The target is the ribonuclease VapC from Thermococcus.

Target sequence: MVIDSNIWVEVLSGNSDVIELLDRVSEDFTLCITPTIYSEVSFVILGHYFTSKTGKKGVYALKKELKKNPELYEIVEKFDELLYELSEAGLLEFLGENEEVIRRSRKLRREYRLLPNDAMILAVCDVYGISKIVTLDDDFLRTHLEVLR

Starting minibinder sequence: DDDDDDDEDAVEEIEELKAEVEKSAKKFKRGRRGGLSDRDVERVFRELLRKLFLLMLEYVLNGSDDIFQAALDLFRLVRDVLREFRRDDDDDD

Structure prediction before any mutation:
């Protein structure tokens, strides 16, 4: 089953209700992550950490700080290492995005009225035969995926 | 007071569990399973890996690096025990 970005972010933020949800659903299913989801989560992690260390916000301020303080990337690398350890243990699968996924996402985005990132996630699910998603995004309720909450 | 004690308590709990895993791993290497099937042992250790994953994920941003590192060290130990356990399965049949 695919774990949507908002679930990863809420668990990383210490939301006990979402931690309990992920605990429950991960008993029965292998977790999956896509490049789209990884990119979204890693950006949020970096932004939150940057704001907590500096009190500043915004992409321009973040880019400026990263040029002079690349040690900020260490928080994303901590998340990366966690994902690698899960994958090596057989608890997580990295899924791929290619031309076939992009072609499917075009049709799915119009059919289900999805934003491009959500349509890419849905397209990956279709290509890999994944029927279940864990998400707080109501936009997936109108799709053919089973939404776990 | 509670905030400081919570981190030290969490690290101590993880270290205690690590000692128990090391003890259990030595017993399993000697072929002592205490009446548990290979499937039961594997299930217990996989469940421990899953719980440690959730703990590490929770503490990526908002926790002590000590808690995250202690959890990661234990995660690697359990994974290695499971990997070694599965490798020996073919020889014991």
């Amino acid at each position: 089953m695919v774990i949507d970005s908002n679930i990863w972010v809420e668990v990383l933020s210490g939301n006990s209700d979402v931690i309990e949800l992920l605990d429950r659903v991960s008993e029965d299913f292998t977790l999956c992550i896509t490049p789209t989801i990884y990119s979204e989560v890693s950006f949020v992690i970096l932004g939150h950490y940057f704001t907590s260390k500096t009190g500043k916000k915004g992409v321009y301020a973040l880019k400026k700080e990263l040029k002079k303080n690349p040690e900020l990337y260490e928080i994303v690398e901590k998340f990366d290492e966690l994902l690698y350890e899960l994958s090596e243990a057989g608890l997580l699968e990295f899924l791929g995005e290619n031309e076939e996924v992009i072609r499917r996402s075009r049709k799915l985005r119009r059919e289900y009225r999805l934003l491009p990132n959500d349509a890419m996630i849905l397209a990956v699910c279709d290509v890999y035969g994944i029927s279940k998603i864990v998400t707080l995004d109501d936009d997936f309720l109108r799709t053919h995926l089973e939404v776990l909450r | 007071d509670d905030d400081d004690d919570d981190d030290e308590d969490a690290v101590e709990e993880i270290e205690e569990l690590k000692a128990e895993v090391e003890k259990s791993a030595k017993k399993f290497k000697r072929g002592r399973r205490g009446g548990l099937s290979d499937r039961d042992v594997e299930r217990v250790f996989r469940e421990l890996l899953r719980k440690l994953f959730l703990l590490m994920l929770e503490y990526v941003l908002n926790g002590s690096d000590d808690i995250f590192q202690a959890a990661l060290d234990l995660f690697r130990l359990v994974r290695d025990v499971l990997r070694e356990f599965r490798r020996d399965d073919d020889d014991d049949d």

All structures and outcomes described here are computed predictions, and none has been checked by experiment.

## Variant 1: position 50

Mutating R to H at position 50, in the binder's second helix, was predicted to be deleterious. R50 had formed salt bridges with the target's D23 and E27 and hydrogen bonds with S26 and the backbone of D23. Histidine still lay against D23 and E27 and hydrogen-bonded to D23, but lost the salt bridges and the contact with S26. Being shorter and mostly uncharged, it probably served this acidic patch less well. The starting design remained the incumbent.

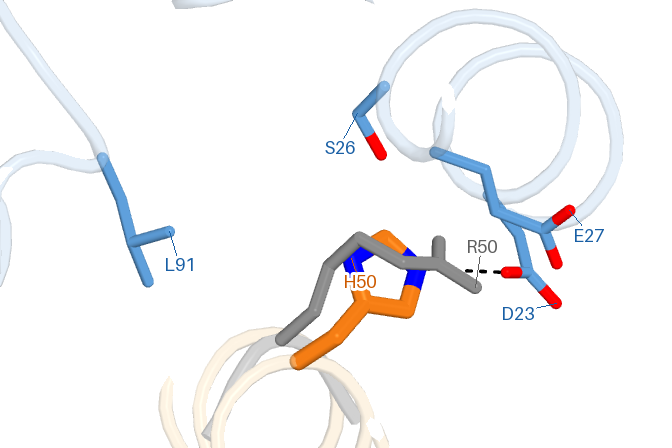
R to H at binder position 50 beside target D23, S26 and E27, with the old side chain gray, the new one orange and target residues blue. Throughout, dashed lines are the polar contacts of just the one model drawn; the description keeps to bonds found in a majority of the models.

## Variant 2: position 53

The calculation disfavored F to I at position 53, also in the second helix. The phenylalanine had rested in a hydrophobic patch formed by the target's W8, L22, L31 and L86. Isoleucine kept only L86 of these and picked up L91. A short side chain that branches close to the backbone may have lacked the reach for this patch, and the mutation was dropped.

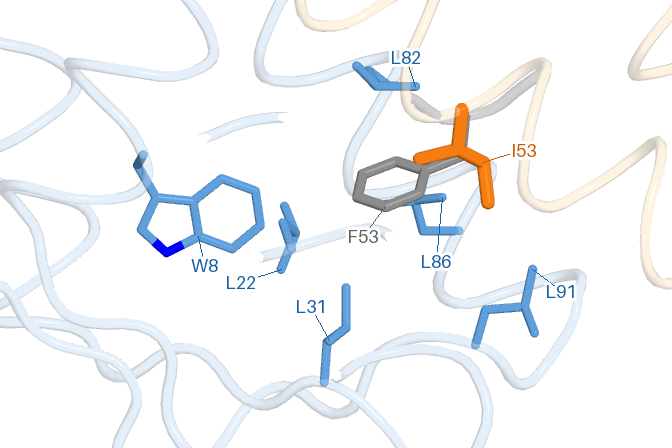
F to I at binder position 53, with target W8, L22, L31, L82, L86 and L91.

## Variant 3: position 62

N to G at position 62, in the loop between the binder's second and third helices, was predicted to be neutral. Asparagine had hydrogen-bonded to the backbone of target L12, whereas glycine made no lasting contact. That bond therefore appeared dispensable. The incumbent kept N62.

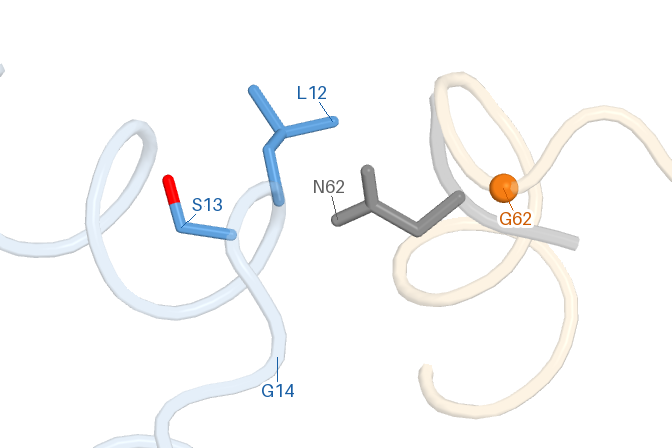
N to G at binder position 62, near target L12, S13 and G14.

## Variant 4: position 54

L to R at position 54, in the second helix, was predicted to be severely harmful. Leucine had sat against the target's L22 and D23. With arginine, the calculation could not place the binder reliably, so there were no new contacts to interpret. Although the acidic D23 was close by, a long charged side chain plausibly disrupted the nonpolar fit against L22. L54 stayed.

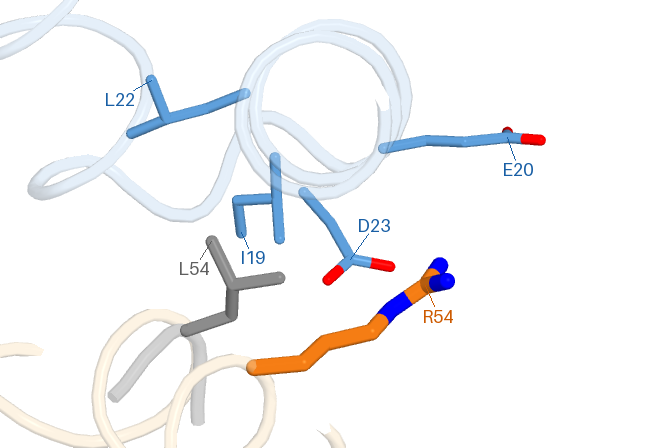
L to R at binder position 54, with target I19, E20, L22 and D23.

## Variant 5: position 83

Changing R to Q at position 83, in the third helix, was predicted to be harmless but brought no gain. The arginine's salt bridge with target E88 gave way to a glancing contact. The ion pair seemed to add little, perhaps because binder R79 also paired with E88. The incumbent was unchanged.

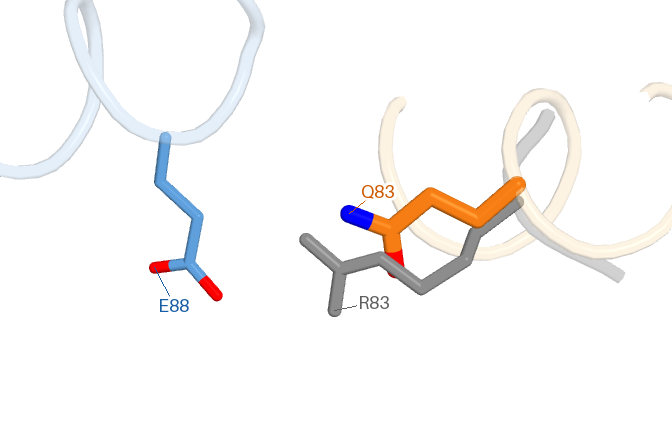
R to Q at binder position 83, opposite target E88.

## Variant 6: position 56

The calculation was indifferent to M to L at position 56, in the second helix. Both side chains leaned on the target's L82, suggesting that either medium-sized hydrophobic residue could cover it. M56 was retained.

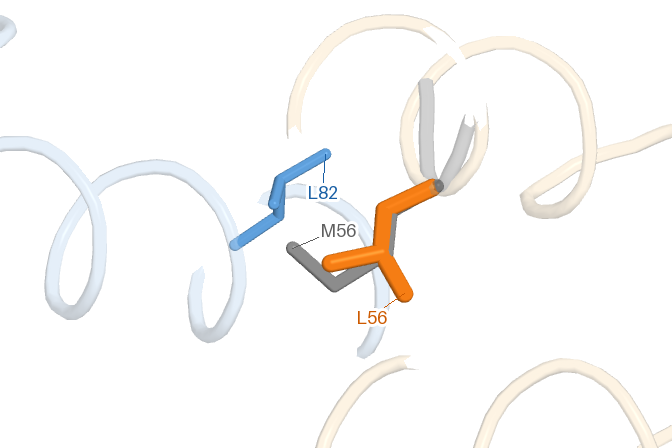
M to L at binder position 56, next to target L82.

## Variant 7: position 46

R to M at position 46, earlier in the same helix, was predicted to be neutral. Arginine had only grazed the target's A89, G90 and L91, while methionine settled against L91. This added nonpolar contact brought no evident advantage, and the mutation was not carried forward.

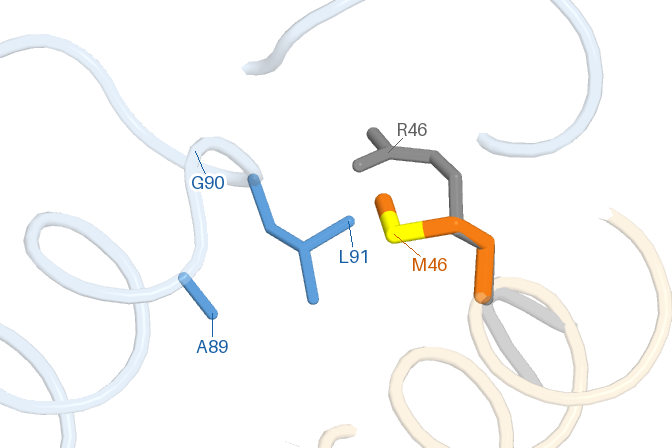
R to M at binder position 46, with target A89, G90 and L91.

## Variant 8: position 79

R to K at position 79, in the third helix, was predicted to be beneficial. Lysine reproduced the arginine's interactions, forming salt bridges with the target's E85 and E88 and lying against E88 and A89. Elsewhere, binder Y59 gained a backbone hydrogen bond to target K78, but that bond had also appeared in variants 1 and 3 without improving them. The contacts thus left the gain unexplained. This variant became the incumbent.

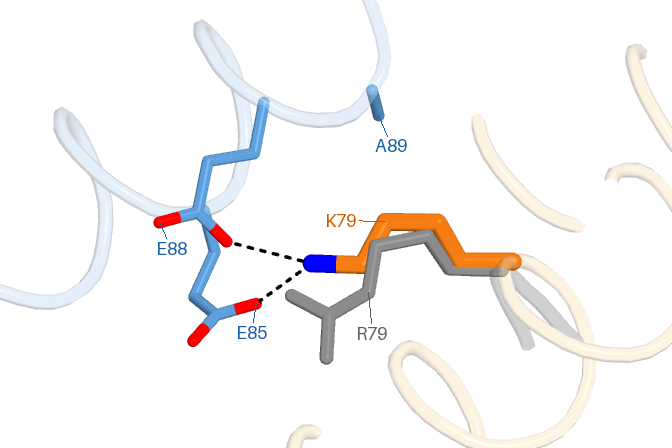
R to K at binder position 79, facing target E85, E88 and A89.

## Variant 9: position 72

Replacing L with K at position 72, in the third helix, was predicted to be harmful. Leucine had lain against target E85, whereas lysine merely brushed E81 and E85 and formed no salt bridge with either. Binder R76 also lost its salt bridge with target E81, and binder Y59 its backbone bond to target K78. The site seemed to prefer nonpolar contact with the glutamate's carbon chain over another positive charge. L72 stayed.

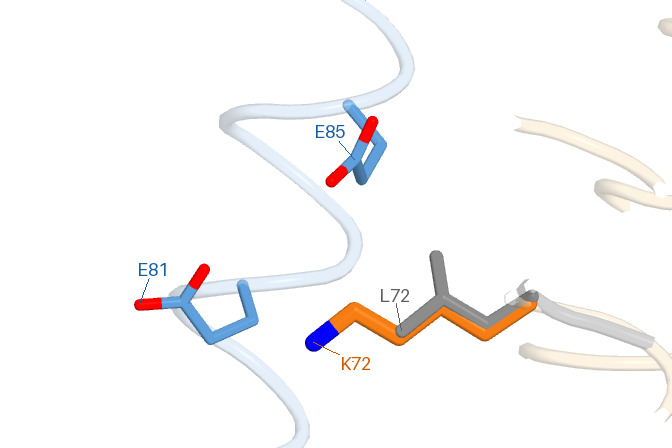
L to K at binder position 72, near target E81 and E85.

## Variant 10: position 60

The calculation favored V to I at position 60, at the end of the second helix. Valine had touched the target's L12 and K78. Isoleucine kept both neighbors and extended to I75 and F79, while binder F53 gained contact with target L82. The backbone hydrogen bonds from binder positions 59 and 60 to K78 were absent from this model, so fuller occupation of a hydrophobic hollow was the likelier source of the gain. I60 joined K79 in the incumbent.

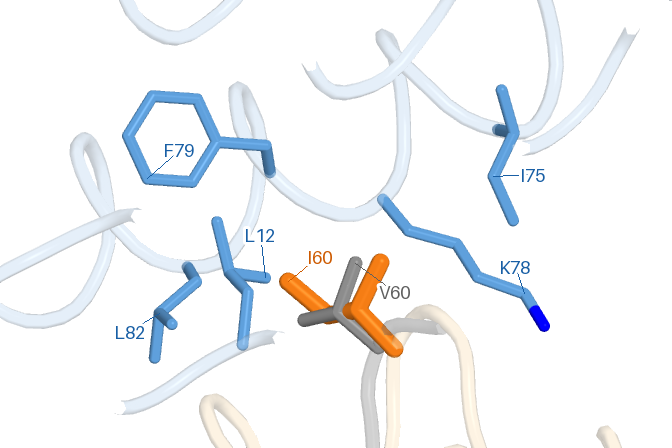
V to I at binder position 60, among target L12, I75, K78, F79 and L82.

## Variant 11: position 53

F to M at position 53 was predicted to be helpful. Methionine gave up the ring's contacts with the target's W8, L22 and L82, kept L31 and L86, and added L91. Nearby binder residues rearranged: I60 reached target L82 and L61 reached target I45, while L57 and I60 lost L12 and L57 also lost F79.

The isoleucine in variant 2 had likewise left W8 and L22 and gained L91, but it had failed to hold L31. Methionine's longer, flexible chain may have bridged the patch where isoleucine could not, although the two were tried in different backgrounds. The contacts did not show why it surpassed phenylalanine. M53 was carried forward with I60 and K79.

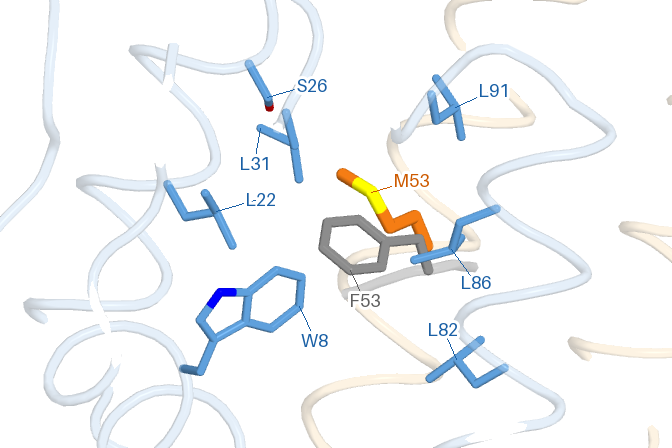
F to M at binder position 53, with target W8, L22, S26, L31, L82, L86 and L91.

## Variant 12: position 69

Q to R at position 69, in the third helix, was predicted to be neutral. Neither residue made a persistent contact with the target, so the added charge apparently had no partner there. The incumbent stood.

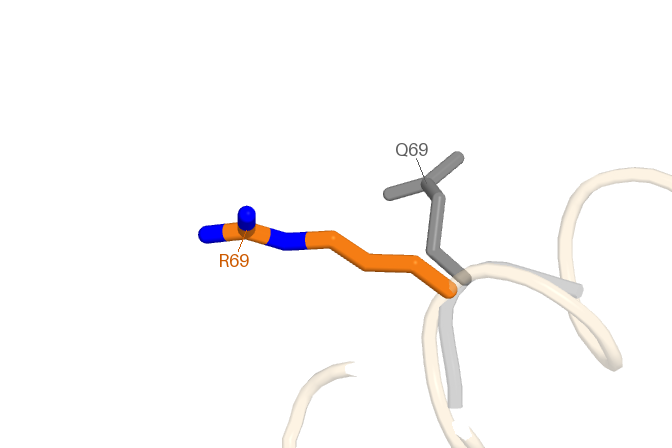
Q to R at binder position 69, with no target residue close enough to be drawn.

## Variant 13: position 82

L to Q at the binder's own position 82, in the third helix, was predicted to be harmless. Neither side chain engaged the target consistently. Elsewhere, the salt bridge between binder K51 and target D23 disappeared at no apparent cost. With nothing gained, the leucine was kept.

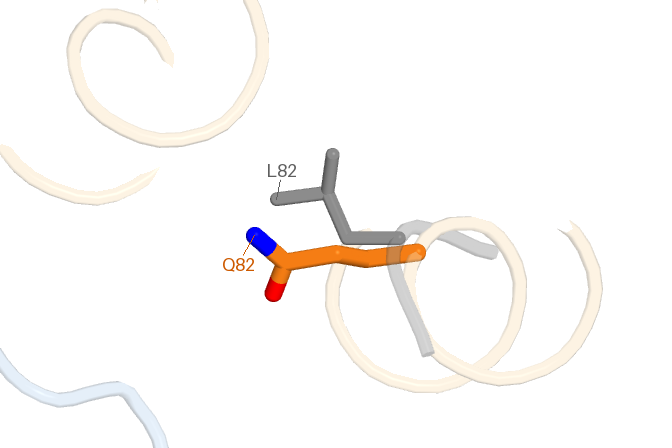
L to Q at binder position 82, with no target residue near enough to be shown.

## Variant 14: position 72

The calculation neither favored nor disfavored L to M at position 72. Methionine preserved the contact with target E85 and added target L82, which binder I60 ceased to touch. Together with the lysine in variant 9, this suggested that the position needed a nonpolar side chain more than a particular shape. The incumbent kept L72.

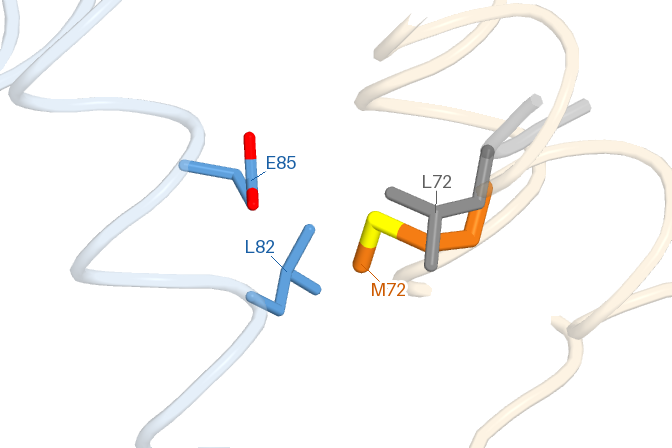
L to M at binder position 72, beside target L82 and E85.

## Variant 15: position 79

K to M at position 79 was predicted to be neutral. Methionine lost the salt bridges with the target's E85 and E88 and touched only A89. Positive charge was therefore apparently optional here. Since lysine had beaten arginine and methionine matched lysine, a slender chain beside A89 may have mattered more than ion pairing. K79 remained.

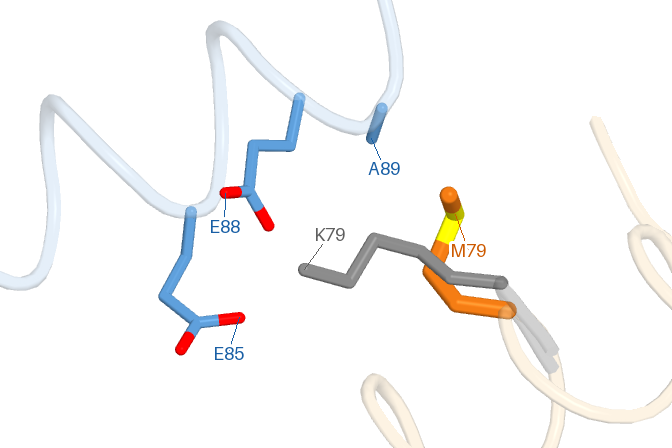
K to M at binder position 79, with target E85, E88 and A89.

## Variant 16: position 61

Shortening L to V at position 61, in the loop after the second helix, was predicted to be harmless. Valine kept the contacts with the target's L12 and I45 but no longer reached I75, a loss that seemed to matter little. The incumbent was not replaced.

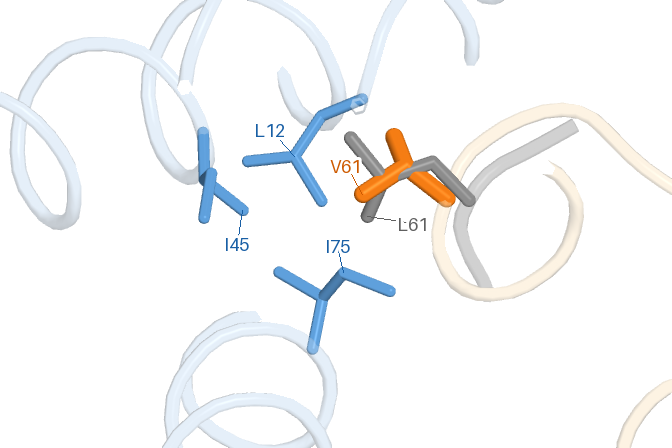
L to V at binder position 61, with target L12, I45 and I75.

## The resulting design and the target's preferences

The best design carried R to K at position 79, V to I at position 60 and F to M at position 53. The calculation favored it over the starting design by a wide margin and modelled its interface with confidence.

Final sequence: DDDDDDDEDAVEEIEELKAEVEKSAKKFKRGRRGGLSDRDVERVFRELLRKLMLLMLEYILNGSDDIFQAALDLFRLVKDVLREFRRDDDDDD

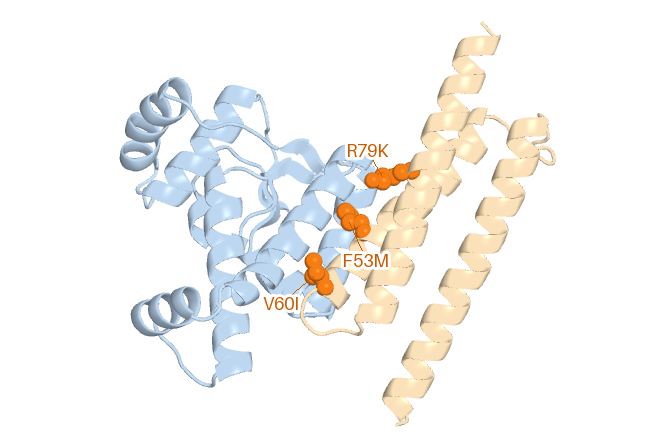
The whole final complex, with the target pale blue, the binder pale orange and the side chains that differ from the start as orange spheres.

The predictions favored a hydrophobic core supplied mainly by the binder's second helix and the following loop. It included L54 against target L22, M53 against L31, L86 and L91, and I60 against K78, F79 and L82. Position 53 did best with a long, flexible nonpolar chain, and position 60 with isoleucine over valine. Binder positions 56, 61 and 72 each accepted a similar hydrophobic substitute. Binder L57, against target W8, V11 and L82, and binder F75, against target E85, L86, A89 and L91, also contributed to the modelled core but were never varied.

Among the polar contacts, the predictions favored keeping binder R50 at the target's D23, S26 and E27. Position 79 did best with lysine or methionine, while the salt bridge from position 83 and the hydrogen bond from position 62 appeared optional. The predictions argued against histidine at binder position 50 and isoleucine at 53. They also argued against trading an interface leucine for a positive charge, even beside an acidic target residue, as with lysine at 72 and, above all, arginine at 54.